The target is nucleoside 2-deoxyribosyltransferase from the Terrabacteria group.

Target sequence: MNKVYLAGPFFDDKQRERVSQVVSALKENKTIDGDNIYLPQDNQSEQYEQFSKPWQRAVYLADTRQVHRADVVVAILDYKDDEGNEPDSGTMFEVGMAVEARIPVILVQFEAGRVINLMLSESLTAFFDVNKNGLKNLSEYNFDILEEKLTENKIL

Starting binder sequence: MQRYERQPLTEGSQDKLSAMFYELGMSAYERLEFLYRYSEVARRRGIDASEATEAEHDAIVAEVLQ

This is the structural model for those sequences.
């Protein structure tokens, strides 16, 4: 069963709710090791004071190590509802790292009609649109086989 | 590597491949490479992978593993 690194912002209630919904879908999936879904938001260094420089370094090193140990990265495209609705830069950093390490990337989109950067669309294995049963489809997706699922979004 | 589009697989083929990938300890990348090769072999044999029989599946797998 596949180990997942779940990349996505978690800094407000809406962002955390998206993470929770993806986690639920992944835990229903028979090809996912439900005990091996790594969430960066749960990463805490007990050795250092939270938000100190050593803490920041320890969190960074632990998270990047977990990306490399994952069988697949599942990334949430959505971030803020501000102008442009650009993805979270930390999430995209982790996606880029996974692509370079030859770890498949699965992308999940909650808000319909987003324009997708060509570097992202060409680097992912599968795209799941929550508005088109994406969470149900994700829960049924065969992560052992990794069938390619292209986005229908506009590409730039 | 050739850039041929992968063919959909039957549920039976997916189940057999999932079990084999686990037994062989294949990484996700190795599984993707195997599945591209599978589609190439199926196409050369004139087999529609989405409707392949168990015997056809086994023959394709045997060739890919050579």
């Amino acid at each position: 069963m596949n180990k997942v690194y779940l990349a996505g912002p978690f800094f407000d209630d809406k962002q955390r709710e998206r993470v929770s919904q993806v986690v639920s879908a992944l835990k229903e999936n028979k090809t996912i090791d439900g005990d091996n879904i790594y969430l960066p938001q749960d990463n805490q260094s007990e050795q250092y004071e939270q938000f100190s420089k050593p803490w920041q370094r320890a969190v960074y090193l632990a998270d990047t190590r977990q990306v490399h140990r994952a069988d697949v990265v599942v990334a949430i495209l959505d971030y803020k509802d501000d102008e442009g609705n650009e993805p979270d830069s930390g999430t995209m950093f982790e996606v880029g790292m996974a692509v370079e390490a030859r770890i498949p990337v699965i992308l999940v989109q909650f808000e319909a009609g987003r324009v997708i950067n060509l570097m992202l669309s060409e680097s992912l294995t599968a795209f799941f649109d929550v508005n088109k049963n994406g969470l149900k489809n994700l829960s049924e997706y065969n992560f052992d086989i990794l069938e390619e699922k292209l986005t229908e979004n506009k590409i730039l | 590597m050739q850039r041929y589009e992968r063919q959909p697989l039957t549920e039976g083929s997916q189940d057999k491949l999932s079990a084999m990938f686990y037994e062989l300890g294949m990484s996700a990348y190795e599984r993707l490479e195997f599945l591209y090769r599978y589609s190439e072999v199926a196409r050369r044999r004139g087999i529609d992978a989405s409707e392949a029989t168990e015997a056809e599946h086994d023959a394709i797998v045997a060739e890919v593993l050579q």

All structures and binding outcomes here are computed predictions, with no experimental measurements behind them.

What happens when round 1 puts R6N and L35H into the starting design, our baseline? The binder's loop residue R6 hydrogen-bonds to the backbone of target I145 and L146, while L35, in helix 2, rests against I145.

Prediction: Computed binding goes down sharply, and the variant cannot be placed reliably on the target. Asparagine may be too short to reach that backbone, and histidine too polar for I145. The baseline stays.

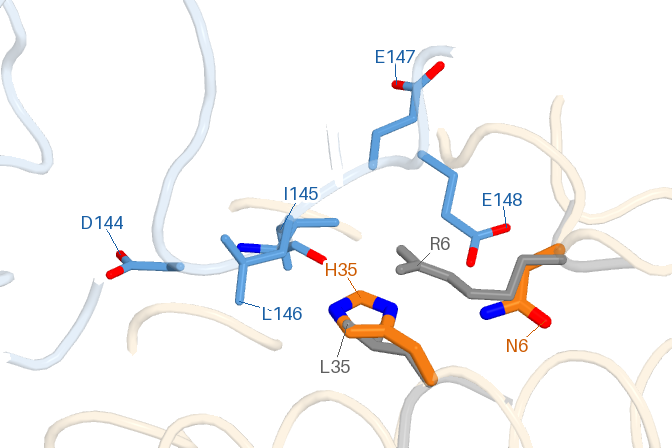
R6N and L35H are overlaid on the baseline pose near target D144 through E148, with old side chains gray, new ones orange and target residues blue. In every panel, a dashed line is a polar contact in that particular model; the text goes by what most predictions agree on, which may be fewer bonds.

How do Q14R and T53S fare in round 2? Q14, in the binder's helix 1, hydrogen-bonds to target N142 and touches I145, whereas T53 sits in a loop without consistent target contact.

Prediction: Predicted affinity decreases, with no dependable binding pose. Q14R is the likelier cause, since it replaces a neutral interface amide with a longer, charged side chain.

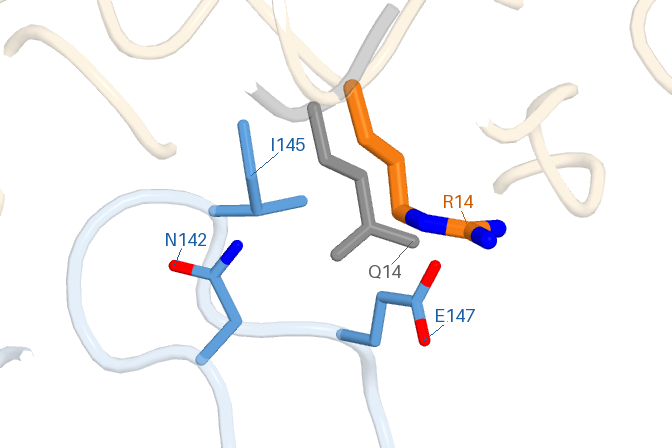
Q14R is shown with target N142, I145 and E147.

Round 3 combines F21Y and Y29E. What follows, given that F21 in helix 1 lies against target I145, and Y29 in helix 2 against target R102?

Prediction: The pair is predicted to diminish binding greatly, leaving the new contacts uncertain. Glutamate might seem a natural partner for arginine, but it gives up the ring's broad packing surface. The added hydroxyl at position 21 may also suit I145 poorly.

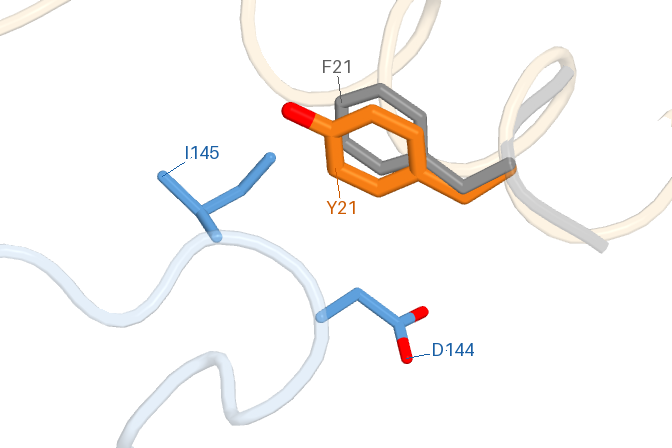
F21Y appears beside target D144 and I145.

What do Q14F and Y29R do in round 4? They replace the glutamine that contacts target N142 and I145 and the tyrosine that leans on target R102.

Prediction: Computed binding drops steeply, and no clear pose emerges. Phenylalanine's side chain cannot hydrogen-bond to N142, and arginine could repel R102, so either may contribute.

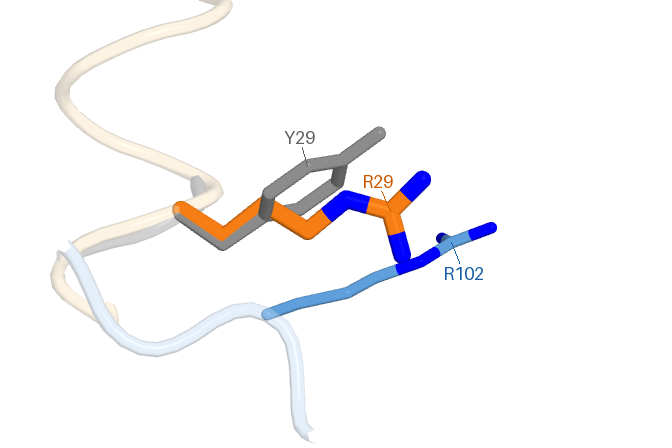
Y29R is overlaid on the baseline pose beside target R102.

Round 5 brings in two larger aromatic side chains, S18Y and Y29W. With S18 in helix 1 touching and hydrogen-bonding to target D144, and Y29 meeting target R102, which way does the result go?

Prediction: Predicted affinity decreases greatly, and the binder's placement is unresolved. Tyrosine may crowd the space serine occupies beside D144, though this round cannot separate the two substitutions.

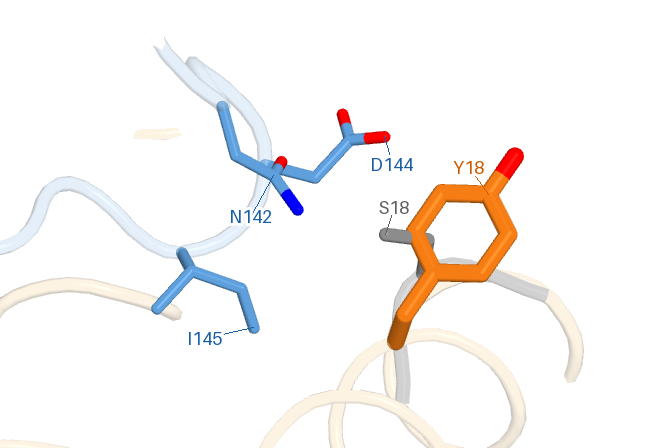
S18Y is shown near target N142, D144 and I145.

What about S18N and A28L in round 6? S18 hydrogen-bonds to target D144, and A28, in helix 2, nestles against target P104.

Prediction: Computed binding goes far down, without a trustworthy pose. Both substitutions enlarge a small side chain, which suggests that at least one site has little spare room.

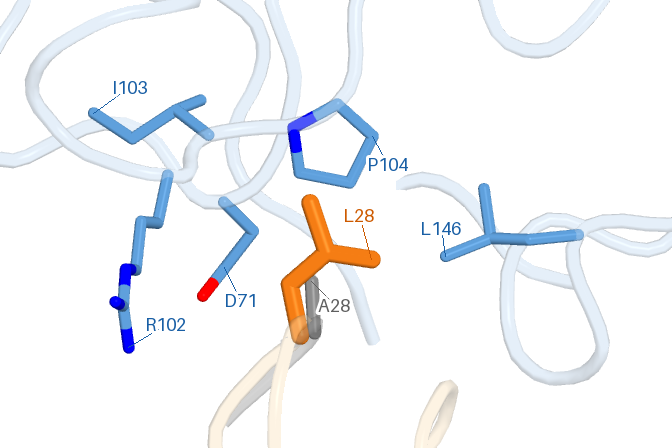
A28L is overlaid on the baseline pose near target D71, R102 and P104.

Round 7 makes T10S in a loop and E54D in helix 3. Neither binder residue keeps up a contact with the target, so what should we expect?

Prediction: Predicted affinity is essentially unchanged. Neither new residue engages the target, which probably explains the result, although binder Y36 now also packs against target E148. The starting design remains the baseline.

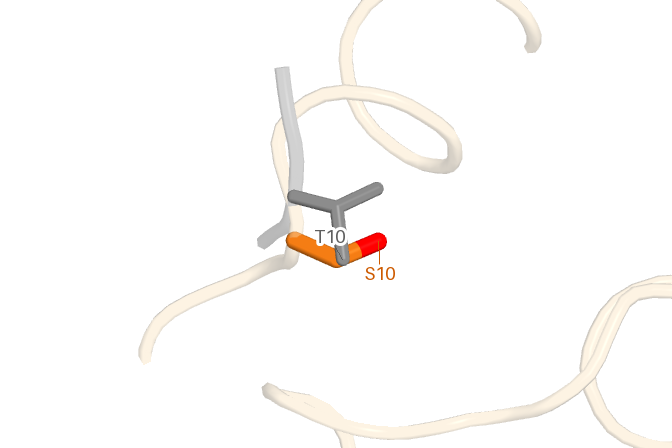
T10S is shown, with no target residue near enough to draw.

How does the design respond to R6L and Y36R in round 8? R6 hydrogen-bonds to the target backbone at I145 and L146, and Y36, in helix 2, to target E148.

Prediction: These substitutions are predicted to diminish binding. Leucine's side chain offers no hydrogen bonds, which may account for the loss. Arginine could in principle pair with E148, but the pose is too uncertain to tell.

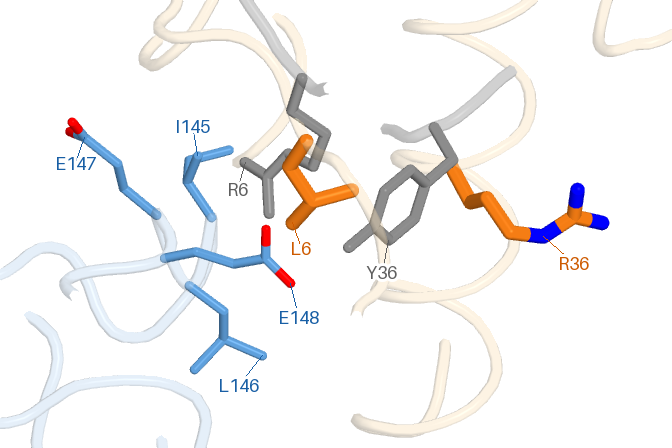
R6L and Y36R appear with target I145 through E148.

In round 9, what comes of R6M and L35K? The old arginine reaches the backbone of target I145 and L146, and the old leucine packs against I145.

Prediction: Computed binding goes down heavily, with no settled pose. Methionine has length but lacks arginine's hydrogen-bond donors, and lysine brings a charge toward a hydrophobic partner. Both are plausible costs.

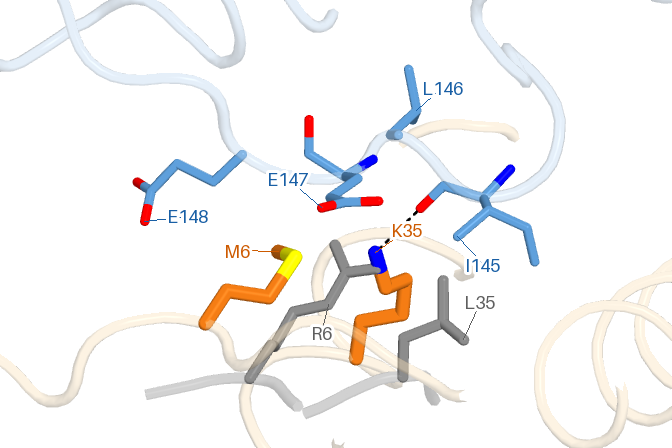
R6M and L35K are shown alongside target I145 through E148.

Round 10 pairs R6K with Q14R. What happens when the residue bonded to the target's I145 and L146 backbone keeps its positive charge, and the one contacting target N142 and I145 gains one?

Prediction: Predicted affinity decreases sharply, and the contacts cannot be assigned. The loss exceeds that of round 2, which also contains Q14R, hinting that lysine cannot stand in for arginine's branched hydrogen-bonding group.

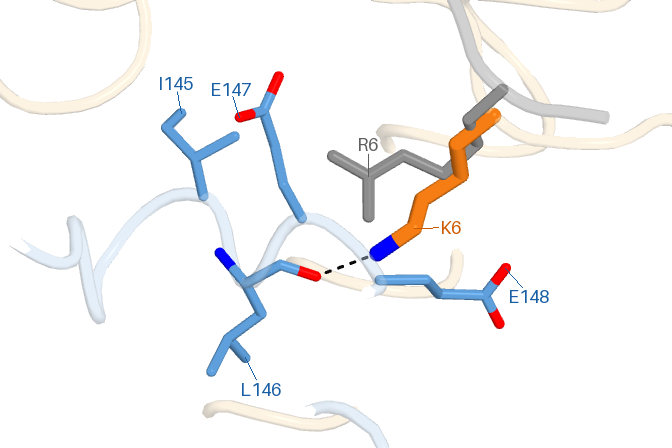
R6K appears near target I145 through E148.

Where do Q14V and F21M lead in round 11? Both original helix 1 residues touch target I145, and Q14 also hydrogen-bonds to target N142.

Prediction: Computed binding goes down, and the pose is unclear. Hydrophobic character alone seems insufficient here, since valine gives up the amide and methionine the flat ring.

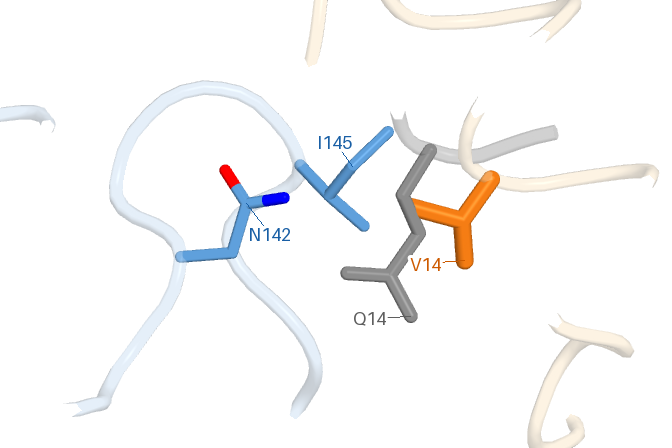
Q14V is drawn with target N142 and I145.

Round 12 tries Q14F with Y36H. What is the effect of changing both the glutamine that meets target N142 and I145 and the tyrosine that hydrogen-bonds to target E148?

Prediction: The combination is predicted to diminish binding severely, and it yields no reliable complex. Phenylalanine cannot reproduce the bond to N142, and the shorter histidine may fall short of E148.

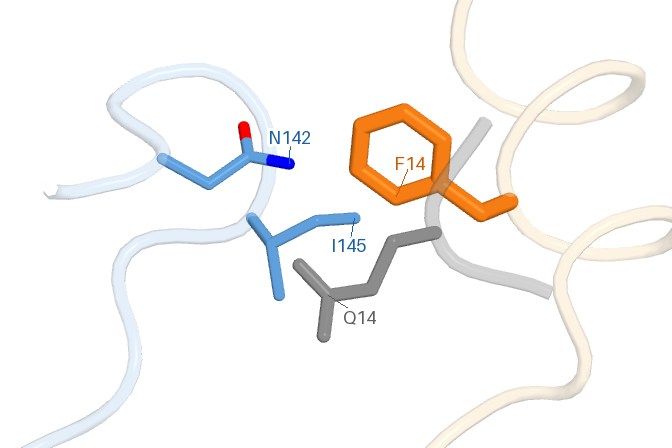
Q14F is shown beside target N142 and I145.

And if round 13 joins Q14F to Y36L instead? Again the old binder residues are the partners of target N142 and I145, and of target E148, respectively.

Prediction: Predicted affinity falls far below the baseline, with the pose undetermined. Every variant containing Q14F suffers a large loss, which casts suspicion on it, although it is never tested alone.

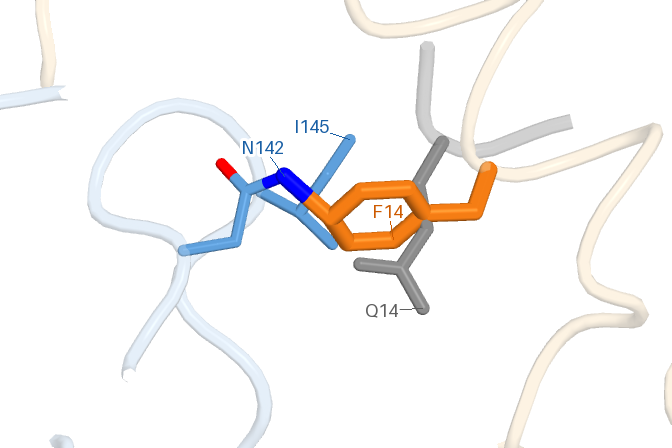
Target N142 and I145 are drawn next to Q14F.

What do S18T and L35V bring in round 14? S18 touches and hydrogen-bonds to target D144, and L35 rests on target I145.

Prediction: Computed binding goes up, and both substitutions enter the baseline. T18 packs against D144 without the hydrogen bond, and V35 still meets I145. The binder shifts, bringing its A28 against target D71, while R6 loses its bonds to the target backbone and Y36 its bond to target E148. These compact, branched side chains may let the helices seat better, but the contacts alone do not explain why that would outweigh the lost hydrogen bonds.

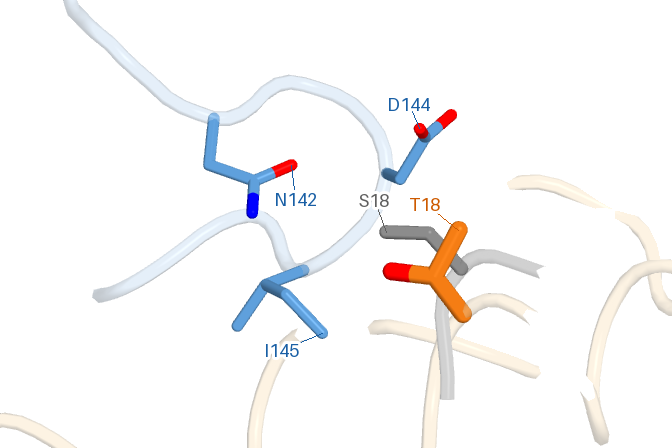
S18T appears with target N142, D144 and I145.

Round 15 changes helix 2 with Y29W and L32F. In the current baseline, Y29 lies against target R102, and L32 against target P104 and L146, so how does this pair fare?

Prediction: Predicted affinity increases greatly, and both substitutions are carried forward. W29 spans R102 and P104, while F32 keeps L146 and trades P104 for target T125. The larger aromatic surfaces probably cover this patch more fully, though neither earns the credit alone. Y29W also features in the loss of round 5, suggesting that S18Y is responsible there or that tryptophan depends on its surroundings.

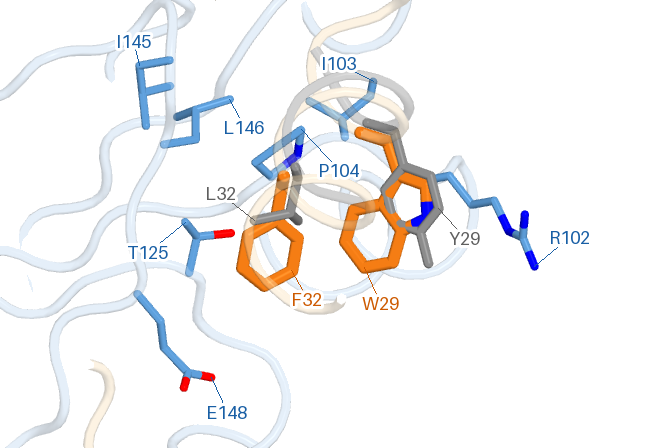
L32F and Y29W are shown among target R102, P104, T125 and L146.

What results from F21K and F32V in round 16? The binder's F21 contacts target I145, and F32 sits against target T125 and L146.

Prediction: Computed binding goes down sharply, no convincing pose remains, and the baseline is kept. Lysine probably puts a charge where I145 favors a nonpolar neighbor, and valine may be too small to bridge T125 and L146.

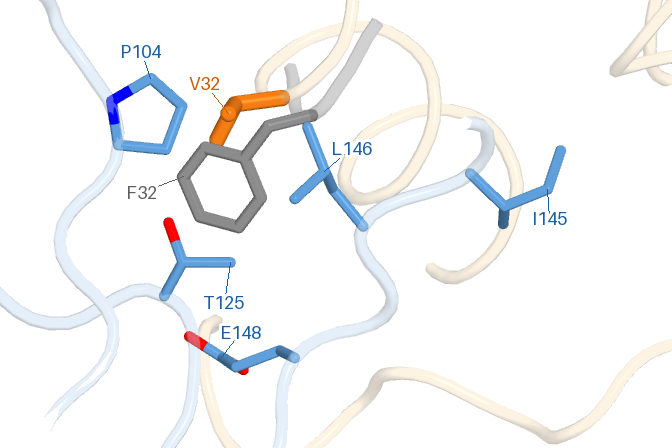
F32V is overlaid on the baseline pose near target P104, T125 and L146.

The best design overall comes from round 15 and carries S18T, Y29W, L32F and L35V. Its interface is modelled with confidence, and its predicted binding is far stronger than that of the starting design.

Final binder sequence: MQRYERQPLTEGSQDKLTAMFYELGMSAWERFEFVYRYSEVARRRGIDASEATEAEHDAIVAEVLQ

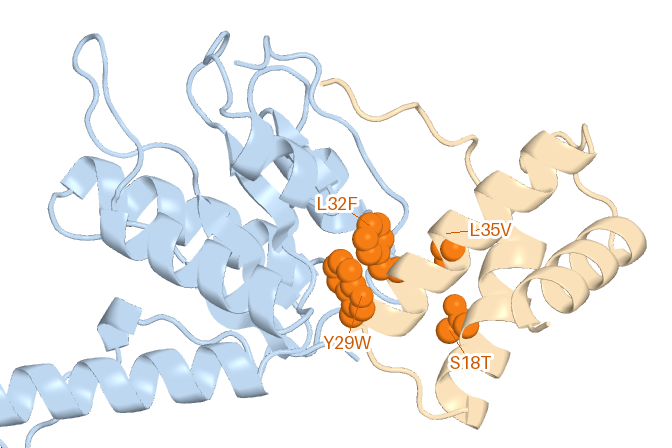
The whole final complex shows the target in pale blue and the binder in pale orange, with side chains that differ from the start as orange spheres.

The predictions favor a binder that surrounds target I145 with mostly nonpolar side chains, here L17, F21 and V35 together with Q14. They also favor large aromatics on helix 2, with W29 over target R102 and P104, and F32 over target T125 and L146. Compact residues suit the spaces alongside: T18 against target D144, and A28 against target D71 and P104.

Polar side chains complete the modelled interface. Binder Q14 hydrogen-bonds to target N142, Y22 to target D144, and R31 to target N2 and the backbone of F143 and D144. Binder loop residues R3 and L9 touch target L150 and E147, respectively. No round varies R3, L9, L17, Y22 or R31, so their value is inferred from the structure alone.

The predictions disfavor variants that replace Q14 or F21, put tyrosine or asparagine at position 18, enlarge A28, introduce charge at 29, shrink 32 to valine, or make 35 polar. Variants replacing R6 or Y36 also fare poorly in the starting design, although the final pose does without their hydrogen bonds. Because every substitution is tested with a partner, these preferences are firmer for the combinations than for any single position.